# Editing a nanobody against a helix-turn-helix domain

The target is a helix-turn-helix domain from Faecalicoccus pleomorphus.

Target sequence: MLLNIDKKETGKQIRRIMDEKGYTCKDIQNYLSLSCVQTVYRWLDGTNLPTLDNLYALSKLMGKPLDAFVVGVYAPDYPSIHIKEKQIQFYYA

Starting nanobody, numbered sequentially along the chain: QVQLQESGGGLVQAGGSLRLSCAASAAISSFYRMGWYRQAPGKERAAAAAASRFGSGGAADSVKGRFTISRDNAKNTVYLQMNSLKPEDTAVYYCAADLDPYGDTYYWGQGTQVTVSS

Here is the predicted structure of the unmutated complex.
Amino acid sequence: MLLNIDKKETGKQIRRIMDEKGYTCKDIQNYLSLSCVQTVYRWLDGTNLPTLDNLYALSKLMGKPLDAFVVGVYAPDYPSIHIKEKQIQFYYA
Amino acid sequence: QVQLQESGGGLVQAGGSLRLSCAASAAISSFYRMGWYRQAPGKERAAAAAASRFGSGGAADSVKGRFTISRDNAKNTVYLQMNSLKPEDTAVYYCAADLDPYGDTYYWGQGTQVTVSS
Repeated sequence: MLLNIDKKETGKQIRRIMDEKGYTCKDIQNYLSLSCVQTVYRWLDGTNLPTLDNLYALSKLMGKPLDAFVVGVYAPDYPSIHIKEKQIQFYYA
Repeated sequence: QVQLQESGGGLVQAGGSLRLSCAASAAISSFYRMGWYRQAPGKERAAAAAASRFGSGGAADSVKGRFTISRDNAKNTVYLQMNSLKPEDTAVYYCAADLDPYGDTYYWGQGTQVTVSS
């Protein structure tokens, strides 16, 4: 099972938070000192993901935790009962 | 073309208040963000307060708690309420509008002088 970041949904989430906070793409370019604004466009359209450093900076600029921007592609979980010999000891309720 | 017209500037004593107005020639409900910037003598123009069309607004740290931005979509007007004014607030205040979320289309007003005497 691989956990992946959904680039399209992550881009939409970044756009959503930018709209909530009122930041234009050029504001982001200027804040991160990016050489071209198309770098931001490619995050928003899902072509690329921001680097971890860029996500950290977005988190500080927009006042949101890092994982608020990221949307995962997540396979249905496998219930922990299928791992019987390694059950967590504090399951007592 | 969108025209922005500021008014309400003037001379005020320290500790006083002023309310600036910015009337737009187009419906401001469609603008992505409107804001106020200021430029003191010998300084670069800097943000003072802004509000997006989604209702989130804020003020720069140097004026937070003293300046409040508001808008009246029916009058196509944005206001900056400035309280507890200090001499360092002396500047030309500019209304600005960003029409799109990319930052490609924007307009500035002519500016209005605010002078705070000690």

Every structure and outcome here is a model's prediction, not an experimental measurement.

## Step 1: Tyr32 to Ile and Ser52 to Gln

In the binder's CDR1 loop, Tyr32 hydrogen-bonds to target Asp19 and the backbone of Met18 and Tyr23, while Ser52 in CDR2 only grazes the target. How do Ile32 and Gln52 compare with the starting design, our first reference?

Result: Predicted binding is greatly reduced, with no reliable placement of the binder. Losing the tyrosine's hydrogen bonds is a plausible cause, but either edit could be responsible.

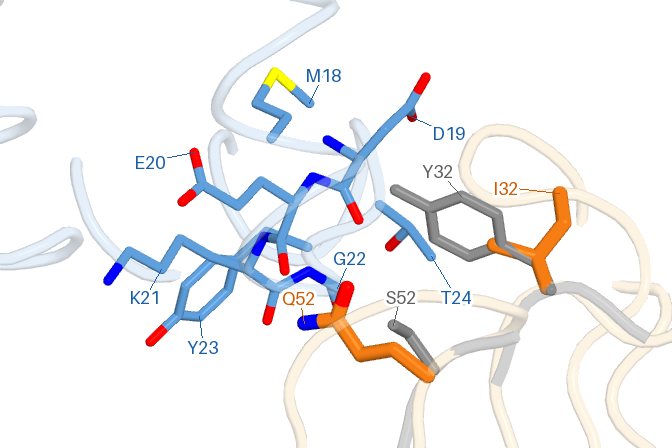
Tyr32 to Ile and Ser52 to Gln overlaid on the reference pose, with old side chains gray, new ones orange and target residues, including Met18, Asp19 and Tyr23, blue. Here and below, any dashes link polar atoms that lie close in one sampled model; the text counts only contacts that most of the models share.

## Step 2: Gly58 to Ala

Gly58 in CDR2 makes no lasting contact with the target. What does adding a methyl group do?

Result: Computed binding goes up, and this design becomes the reference. Ala58 also stays off the target, and binder Ser56 loses its hydrogen bond to the target's Glu20 backbone. The contacts do not explain the gain; alanine may restrain a flexible stretch.

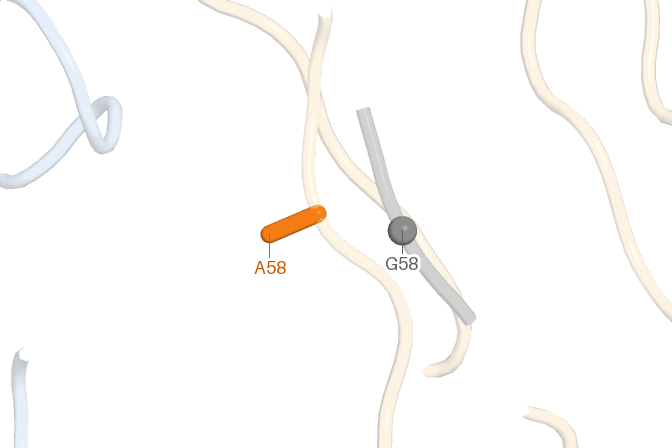
Gly58 to Ala, with no target residue close enough to draw.

## Step 3: Tyr102 to Thr

Tyr102 in CDR3 rests against target Tyr41 and shares a backbone hydrogen bond with target Lys26. Can a small, branched threonine stand in?

Result: The variant scores far below the reference, and its pose is uncertain. In this version of the loop, the larger side chain may help hold CDR3 against the target.

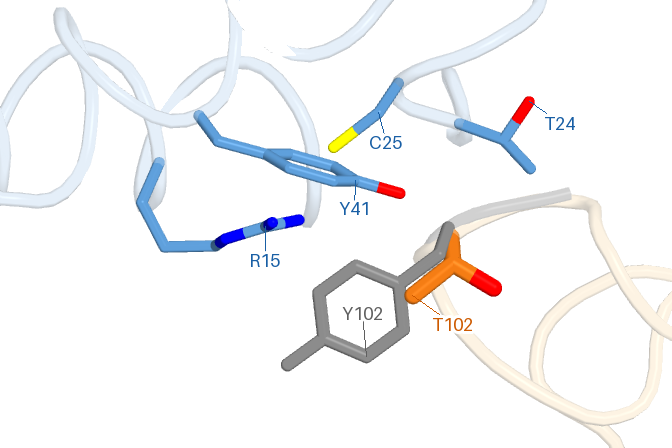
Tyr102 to Thr near target Cys25 and Tyr41.

## Step 4: Gly57 to Arg

Gly57 in CDR2 has no regular partner on the target. How does a long, positive arginine fare there?

Result: It comes out behind in the prediction. Arg57 finds no partner either. Binder Ser56 regains its bond to target Glu20, while binder Ser52 loses one that the reference makes to the target's Asp19 backbone, suggesting a shift in the loop.

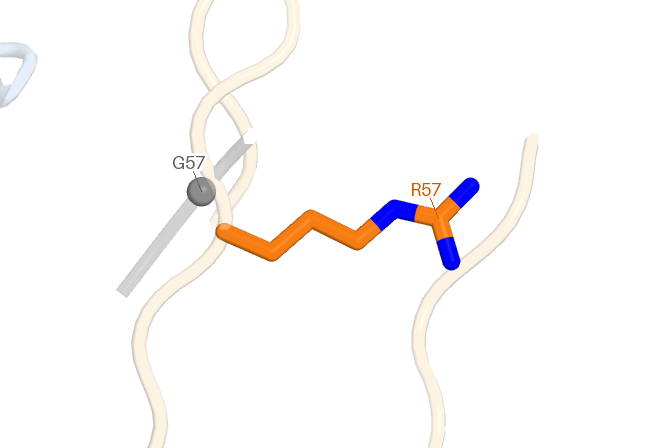
Gly57 to Arg, with no target residue within drawing range.

## Step 5: Phe54 to Leu

The ring of Phe54 in CDR2 lies against target Asp19. What happens with leucine, which is hydrophobic but not aromatic?

Result: Computed binding goes down sharply, and no dependable pose emerges. The contact may need a broad, flat ring more than hydrophobicity alone.

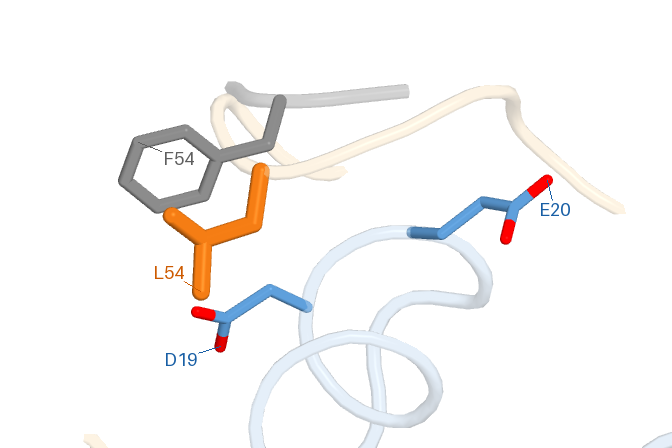
Phe54 to Leu overlaid on the reference pose, beside target Asp19 and Glu20.

## Step 6: Tyr102 to Phe

Binder Tyr102 leans on target Tyr41. What follows from keeping its ring and removing its hydroxyl?

Result: The edit is strongly disfavored by the calculation, which cannot place the binder with confidence. The hydroxyl has no identified bonding partner on the target, so the contacts leave this unexplained.

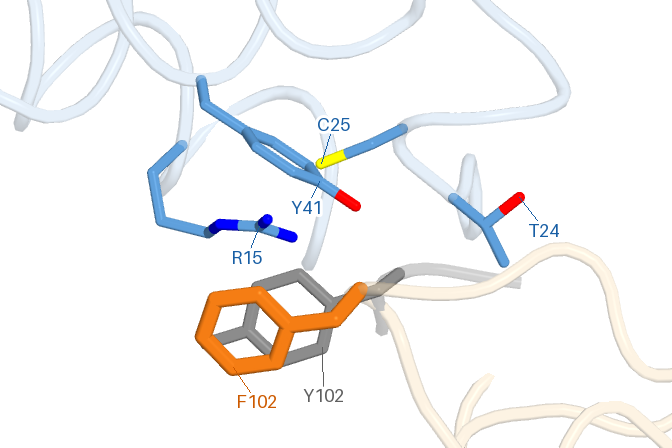
Tyr102 to Phe on the reference pose, near target Cys25 and Tyr41.

## Step 7: Tyr32 to Leu and Asp104 to Trp

Binder Tyr32 makes its hydrogen bonds around target Asp19, and Asp104 in CDR3 forms a salt bridge with target Lys26. Do hydrophobic side chains suit these sites?

Result: The pair scores far below the reference and has no settled pose. Neither replacement can reproduce the old polar interactions, which probably matters, though their effects cannot be separated.

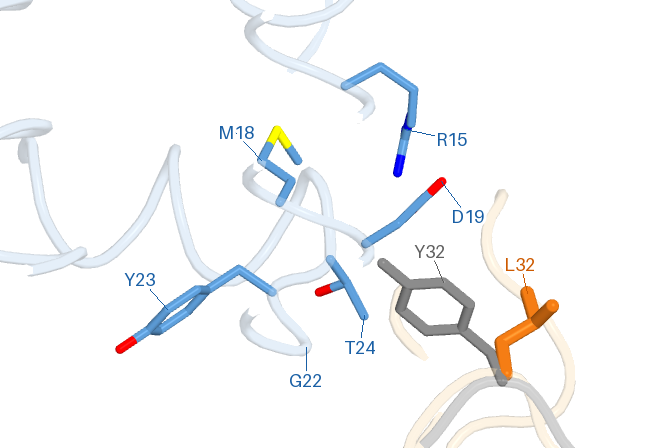
Tyr32 to Leu on the reference pose, near target Met18, Asp19 and Tyr23.

## Step 8: Asp98 to Ser and Asp100 to Gly

In CDR3, Asp98 sits against target Thr24, and Asp100 brushes the same residue. What comes of making both smaller and uncharged?

Result: Predicted binding is greatly reduced, and the docking becomes uncertain. Lost packing, altered charge or a looser loop could each contribute.

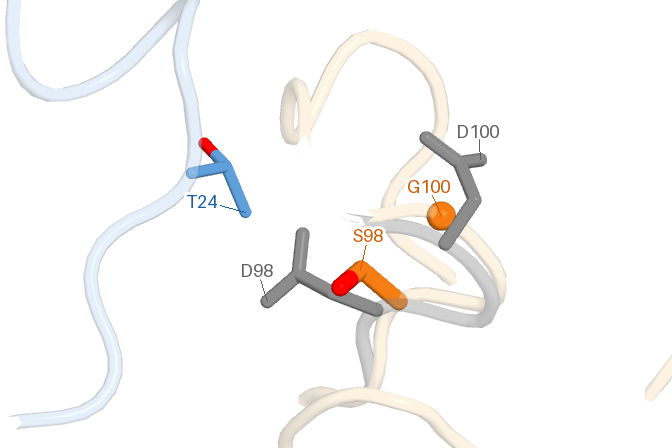
Asp98 to Ser and Asp100 to Gly on the reference pose, beside target Thr24.

## Step 9: Ser52 to Arg and Tyr102 to Gln

Binder Ser52 hydrogen-bonds to the target's Asp19 backbone, and binder Tyr102 meets target Lys26 and Tyr41. How do two long, polar replacements compare?

Result: They come out far behind in the prediction, without a convincing pose. Arginine may crowd the space serine occupies, but single edits at binder position 102 have already been similarly costly.

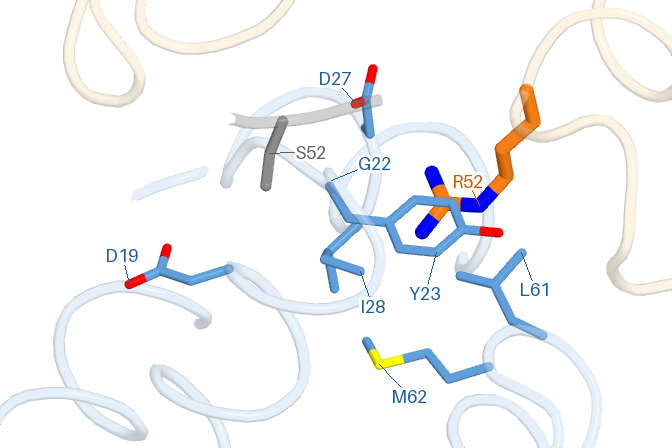
Ser52 to Arg on the reference pose, near target Asp19, Tyr23 and Asp27.

## Step 10: Phe54 to Asp and Tyr102 to Arg

The binder's Phe54 and Tyr102 contact target Asp19 and Tyr41, respectively. What if both rings give way to charges?

Result: Computed binding goes down steeply, leaving no trustworthy pose. Asp54 may repel target Asp19, although both binder positions are also sensitive to uncharged replacements.

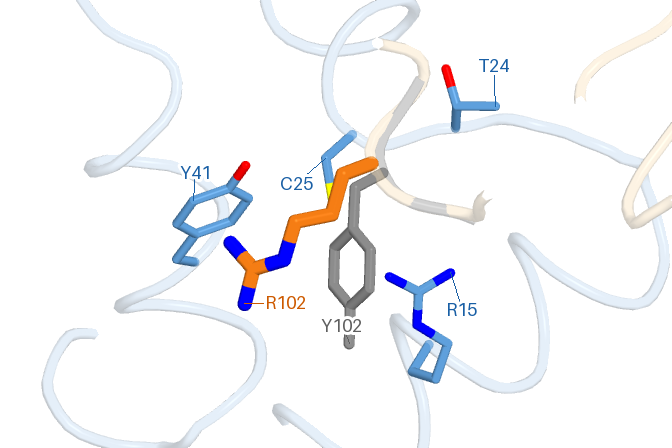
Tyr102 to Arg on the reference pose, near target Arg15, Cys25 and Tyr41.

## Step 11: Pro101 to Tyr

Pro101 in CDR3 meets the target through a backbone hydrogen bond with Cys25. What does a large aromatic side chain do here?

Result: Predicted binding is improved, and Tyr101 joins Ala58 in the reference. It keeps the backbone bond, nestles against target Arg15, Cys25 and Leu44, and hydrogen-bonds to Arg15. The ring probably covers a partly hydrophobic patch that proline leaves unused.

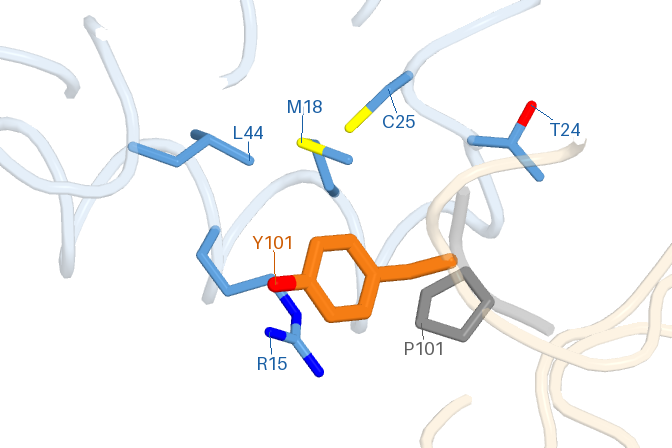
Pro101 to Tyr among target Arg15, Cys25 and Leu44.

## Step 12: Arg33 to Thr and Ser52 to Ile

Arg33 in CDR1 forms a salt bridge with target Asp27 and a hydrogen bond to the target's Gly22 backbone. Binder Ser52 bonds to the backbone of target Asp19. How do two branched residues fare instead?

Result: The variant scores far below the reference and cannot be placed reliably. Threonine lacks arginine's charge and reach, and isoleucine has no hydroxyl, so lost polar contacts at either site may be the cause.

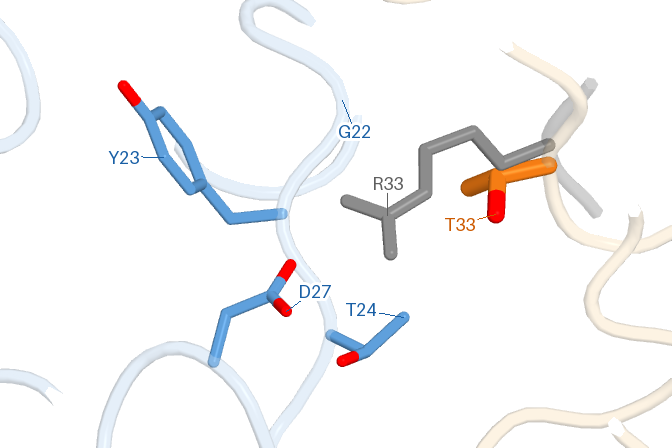
Arg33 to Thr on the reference pose, near target Gly22 and Asp27.

## Step 13: Tyr102 to Thr

Binder Tyr102 still contacts target Lys26 and Tyr41, but its neighbor is now Tyr101. What does threonine do in this setting?

Result: Predicted binding is essentially unchanged, and the reference keeps Tyr102. Thr102 preserves both the backbone bond and the packing. The contrast with step 3 suggests that Tyr101 anchors the loop well enough to make the neighboring ring dispensable.

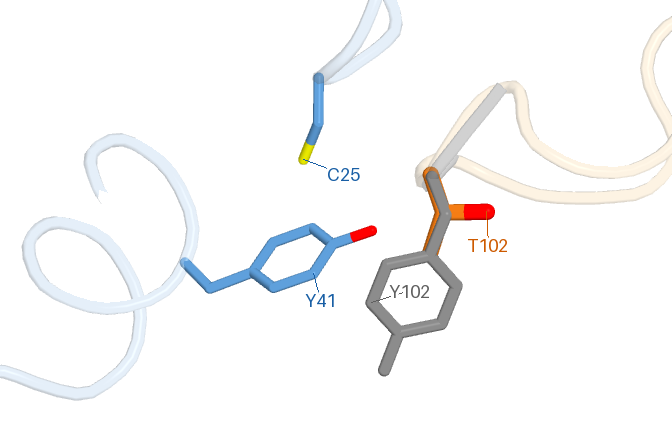
Tyr102 to Thr beside target Cys25 and Tyr41.

## Step 14: Tyr32 to Trp and Gly103 to Ser

Besides its hydrogen bonds, binder Tyr32 fits against target Asp19, Tyr23 and Thr24. Gly103 in CDR3 skims target Thr24 and Lys26. What happens when both grow?

Result: The pair is heavily disfavored by the calculation, and no clear pose results. Tryptophan may be too bulky for the tyrosine's site, or the loop may need glycine's flexibility.

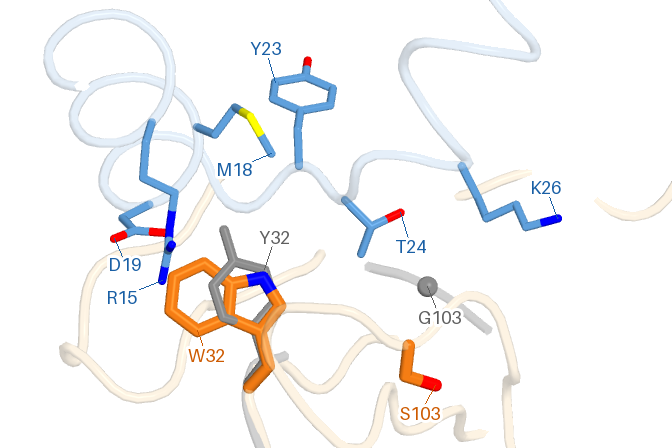
Tyr32 to Trp and Gly103 to Ser on the reference pose, near target Asp19, Thr24 and Lys26.

## Step 15: Tyr102 to Trp

Binder Tyr102 lies alongside target Tyr41. How does a larger ring system compare?

Result: Computed binding goes down. Trp102 keeps the backbone bond with target Lys26 and touches target Cys25 as well as Tyr41. Extra contact brings no benefit here, perhaps because the bulk strains the loop's fit.

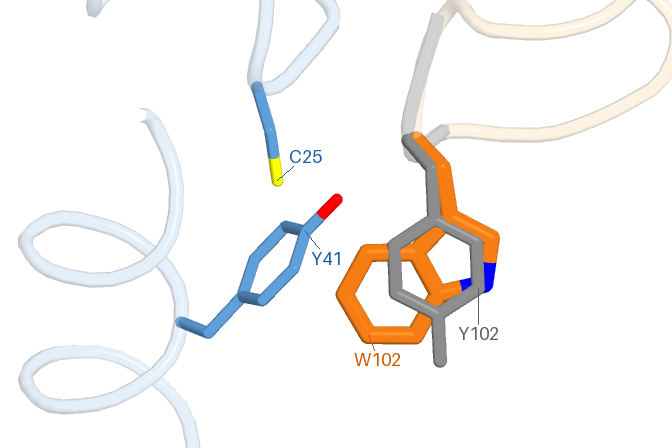
Tyr102 to Trp beside target Cys25 and Tyr41.

## Step 16: Arg33 to His and Asp98 to Ser

Binder Arg33 reaches target Gly22 and Asp27, while binder Asp98 contacts target Thr24. Can shorter polar residues do these jobs?

Result: The design comes out far behind in the prediction, with its placement in doubt. Histidine, shorter and mostly neutral, is unlikely to keep the salt bridge. Ser98 also appears in step 8, however, and may share the blame.

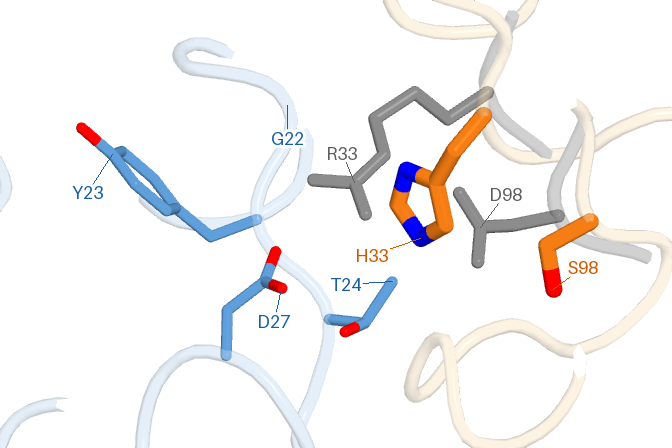
Arg33 to His and Asp98 to Ser on the reference pose, near target Gly22, Thr24 and Asp27.

## Step 17: Ser56 to Pro and Tyr102 to Thr

Ser56 in CDR2 has no consistent target contact in the reference, and binder Tyr102 meets target Lys26 and Tyr41. What do proline and threonine do together?

Result: The pair scores above the reference, and both edits are carried forward. Pro56 stays clear of the target, and Thr102 keeps the existing contacts. Since Thr102 alone makes little difference in step 13, the gain seems to depend on proline, which may stiffen CDR2 in a useful shape.

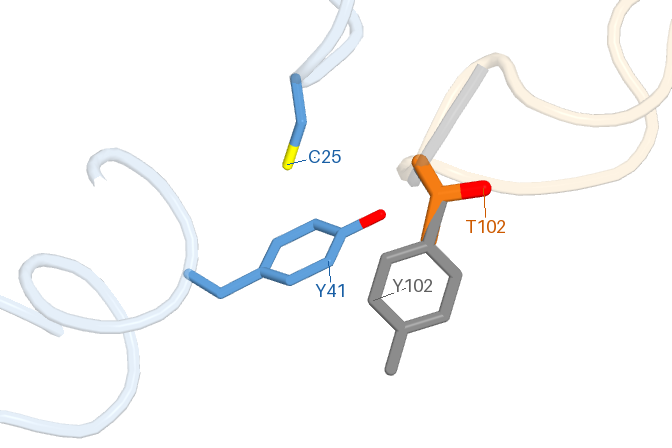
Tyr102 to Thr with target Cys25 and Tyr41.

## Step 18: Tyr32 to Phe and Asp98 to Thr

Binder Tyr32 now hydrogen-bonds to target Asp19 and the backbone of Met18, Asp19 and Tyr23. Binder Asp98 rests on target Thr24. What follows from removing the former's hydroxyl and the latter's charge?

Result: Predicted binding is reduced. Phe32 still fills the site but makes none of the hydrogen bonds, and Thr98 hardly reaches target Thr24. Target Tyr41 also loses its packing with binder Thr102 and a hydrogen bond with binder Asp104. The missing hydroxyl is a likely contributor, though neither edit is isolated.

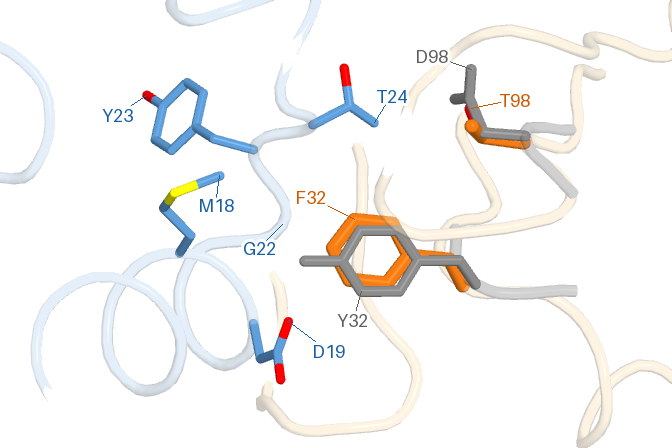
Tyr32 to Phe and Asp98 to Thr near target Asp19, Tyr23 and Thr24.

## The final design and what this target wants

The best design comes from step 17 and scores far above the start in the prediction. It carries Ser56 to Pro, Gly58 to Ala, Pro101 to Tyr and Tyr102 to Thr.

Final sequence: QVQLQESGGGLVQAGGSLRLSCAASAAISSFYRMGWYRQAPGKERAAAAAASRFGPGAAADSVKGRFTISRDNAKNTVYLQMNSLKPEDTAVYYCAADLDYTGDTYYWGQGTQVTVSS

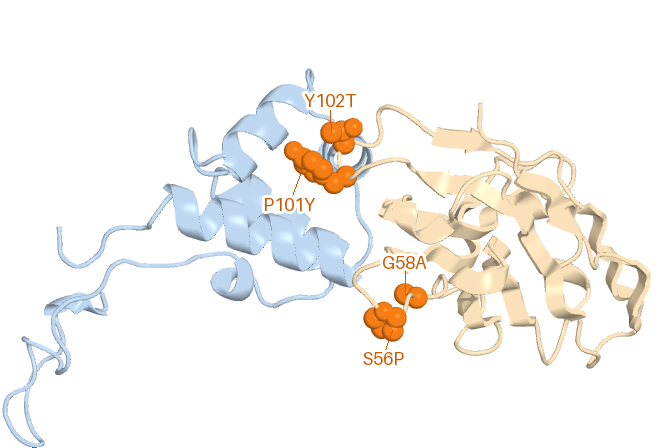
The final complex, with the target pale blue, the binder pale orange and side chains that differ from the start as orange spheres.

The predictions favor a binder that matches the exposed backbone and charges of the target from Met18 to Asp27. Binder Tyr32 supplies both a ring and a hydrogen-bonding hydroxyl, and the small Ser52 bonds to the backbone. Binder Arg33 and Asp104 pair with target Asp27 and Lys26, while binder Phe54 and Asp98 cover target Asp19 and Thr24. Of these binder residues, only Phe54 is tested alone, so the case for the others rests on contacts and paired edits.

In CDR3, the calculation favors backbone hydrogen bonds to target Cys25 and Lys26, with a tyrosine at binder position 101 reaching target Arg15 and Leu44. Once that ring is present, position 102 accepts threonine as readily as tyrosine. In CDR2, Ala58 and Pro56 appear to help without touching the target, possibly through loop shape.

The predictions argue against leucine at binder position 54, arginine at 57 and tryptophan at 102. They also disfavor designs that give up the hydrogen-bonding or charged side chains at 32, 33, 52 and 104.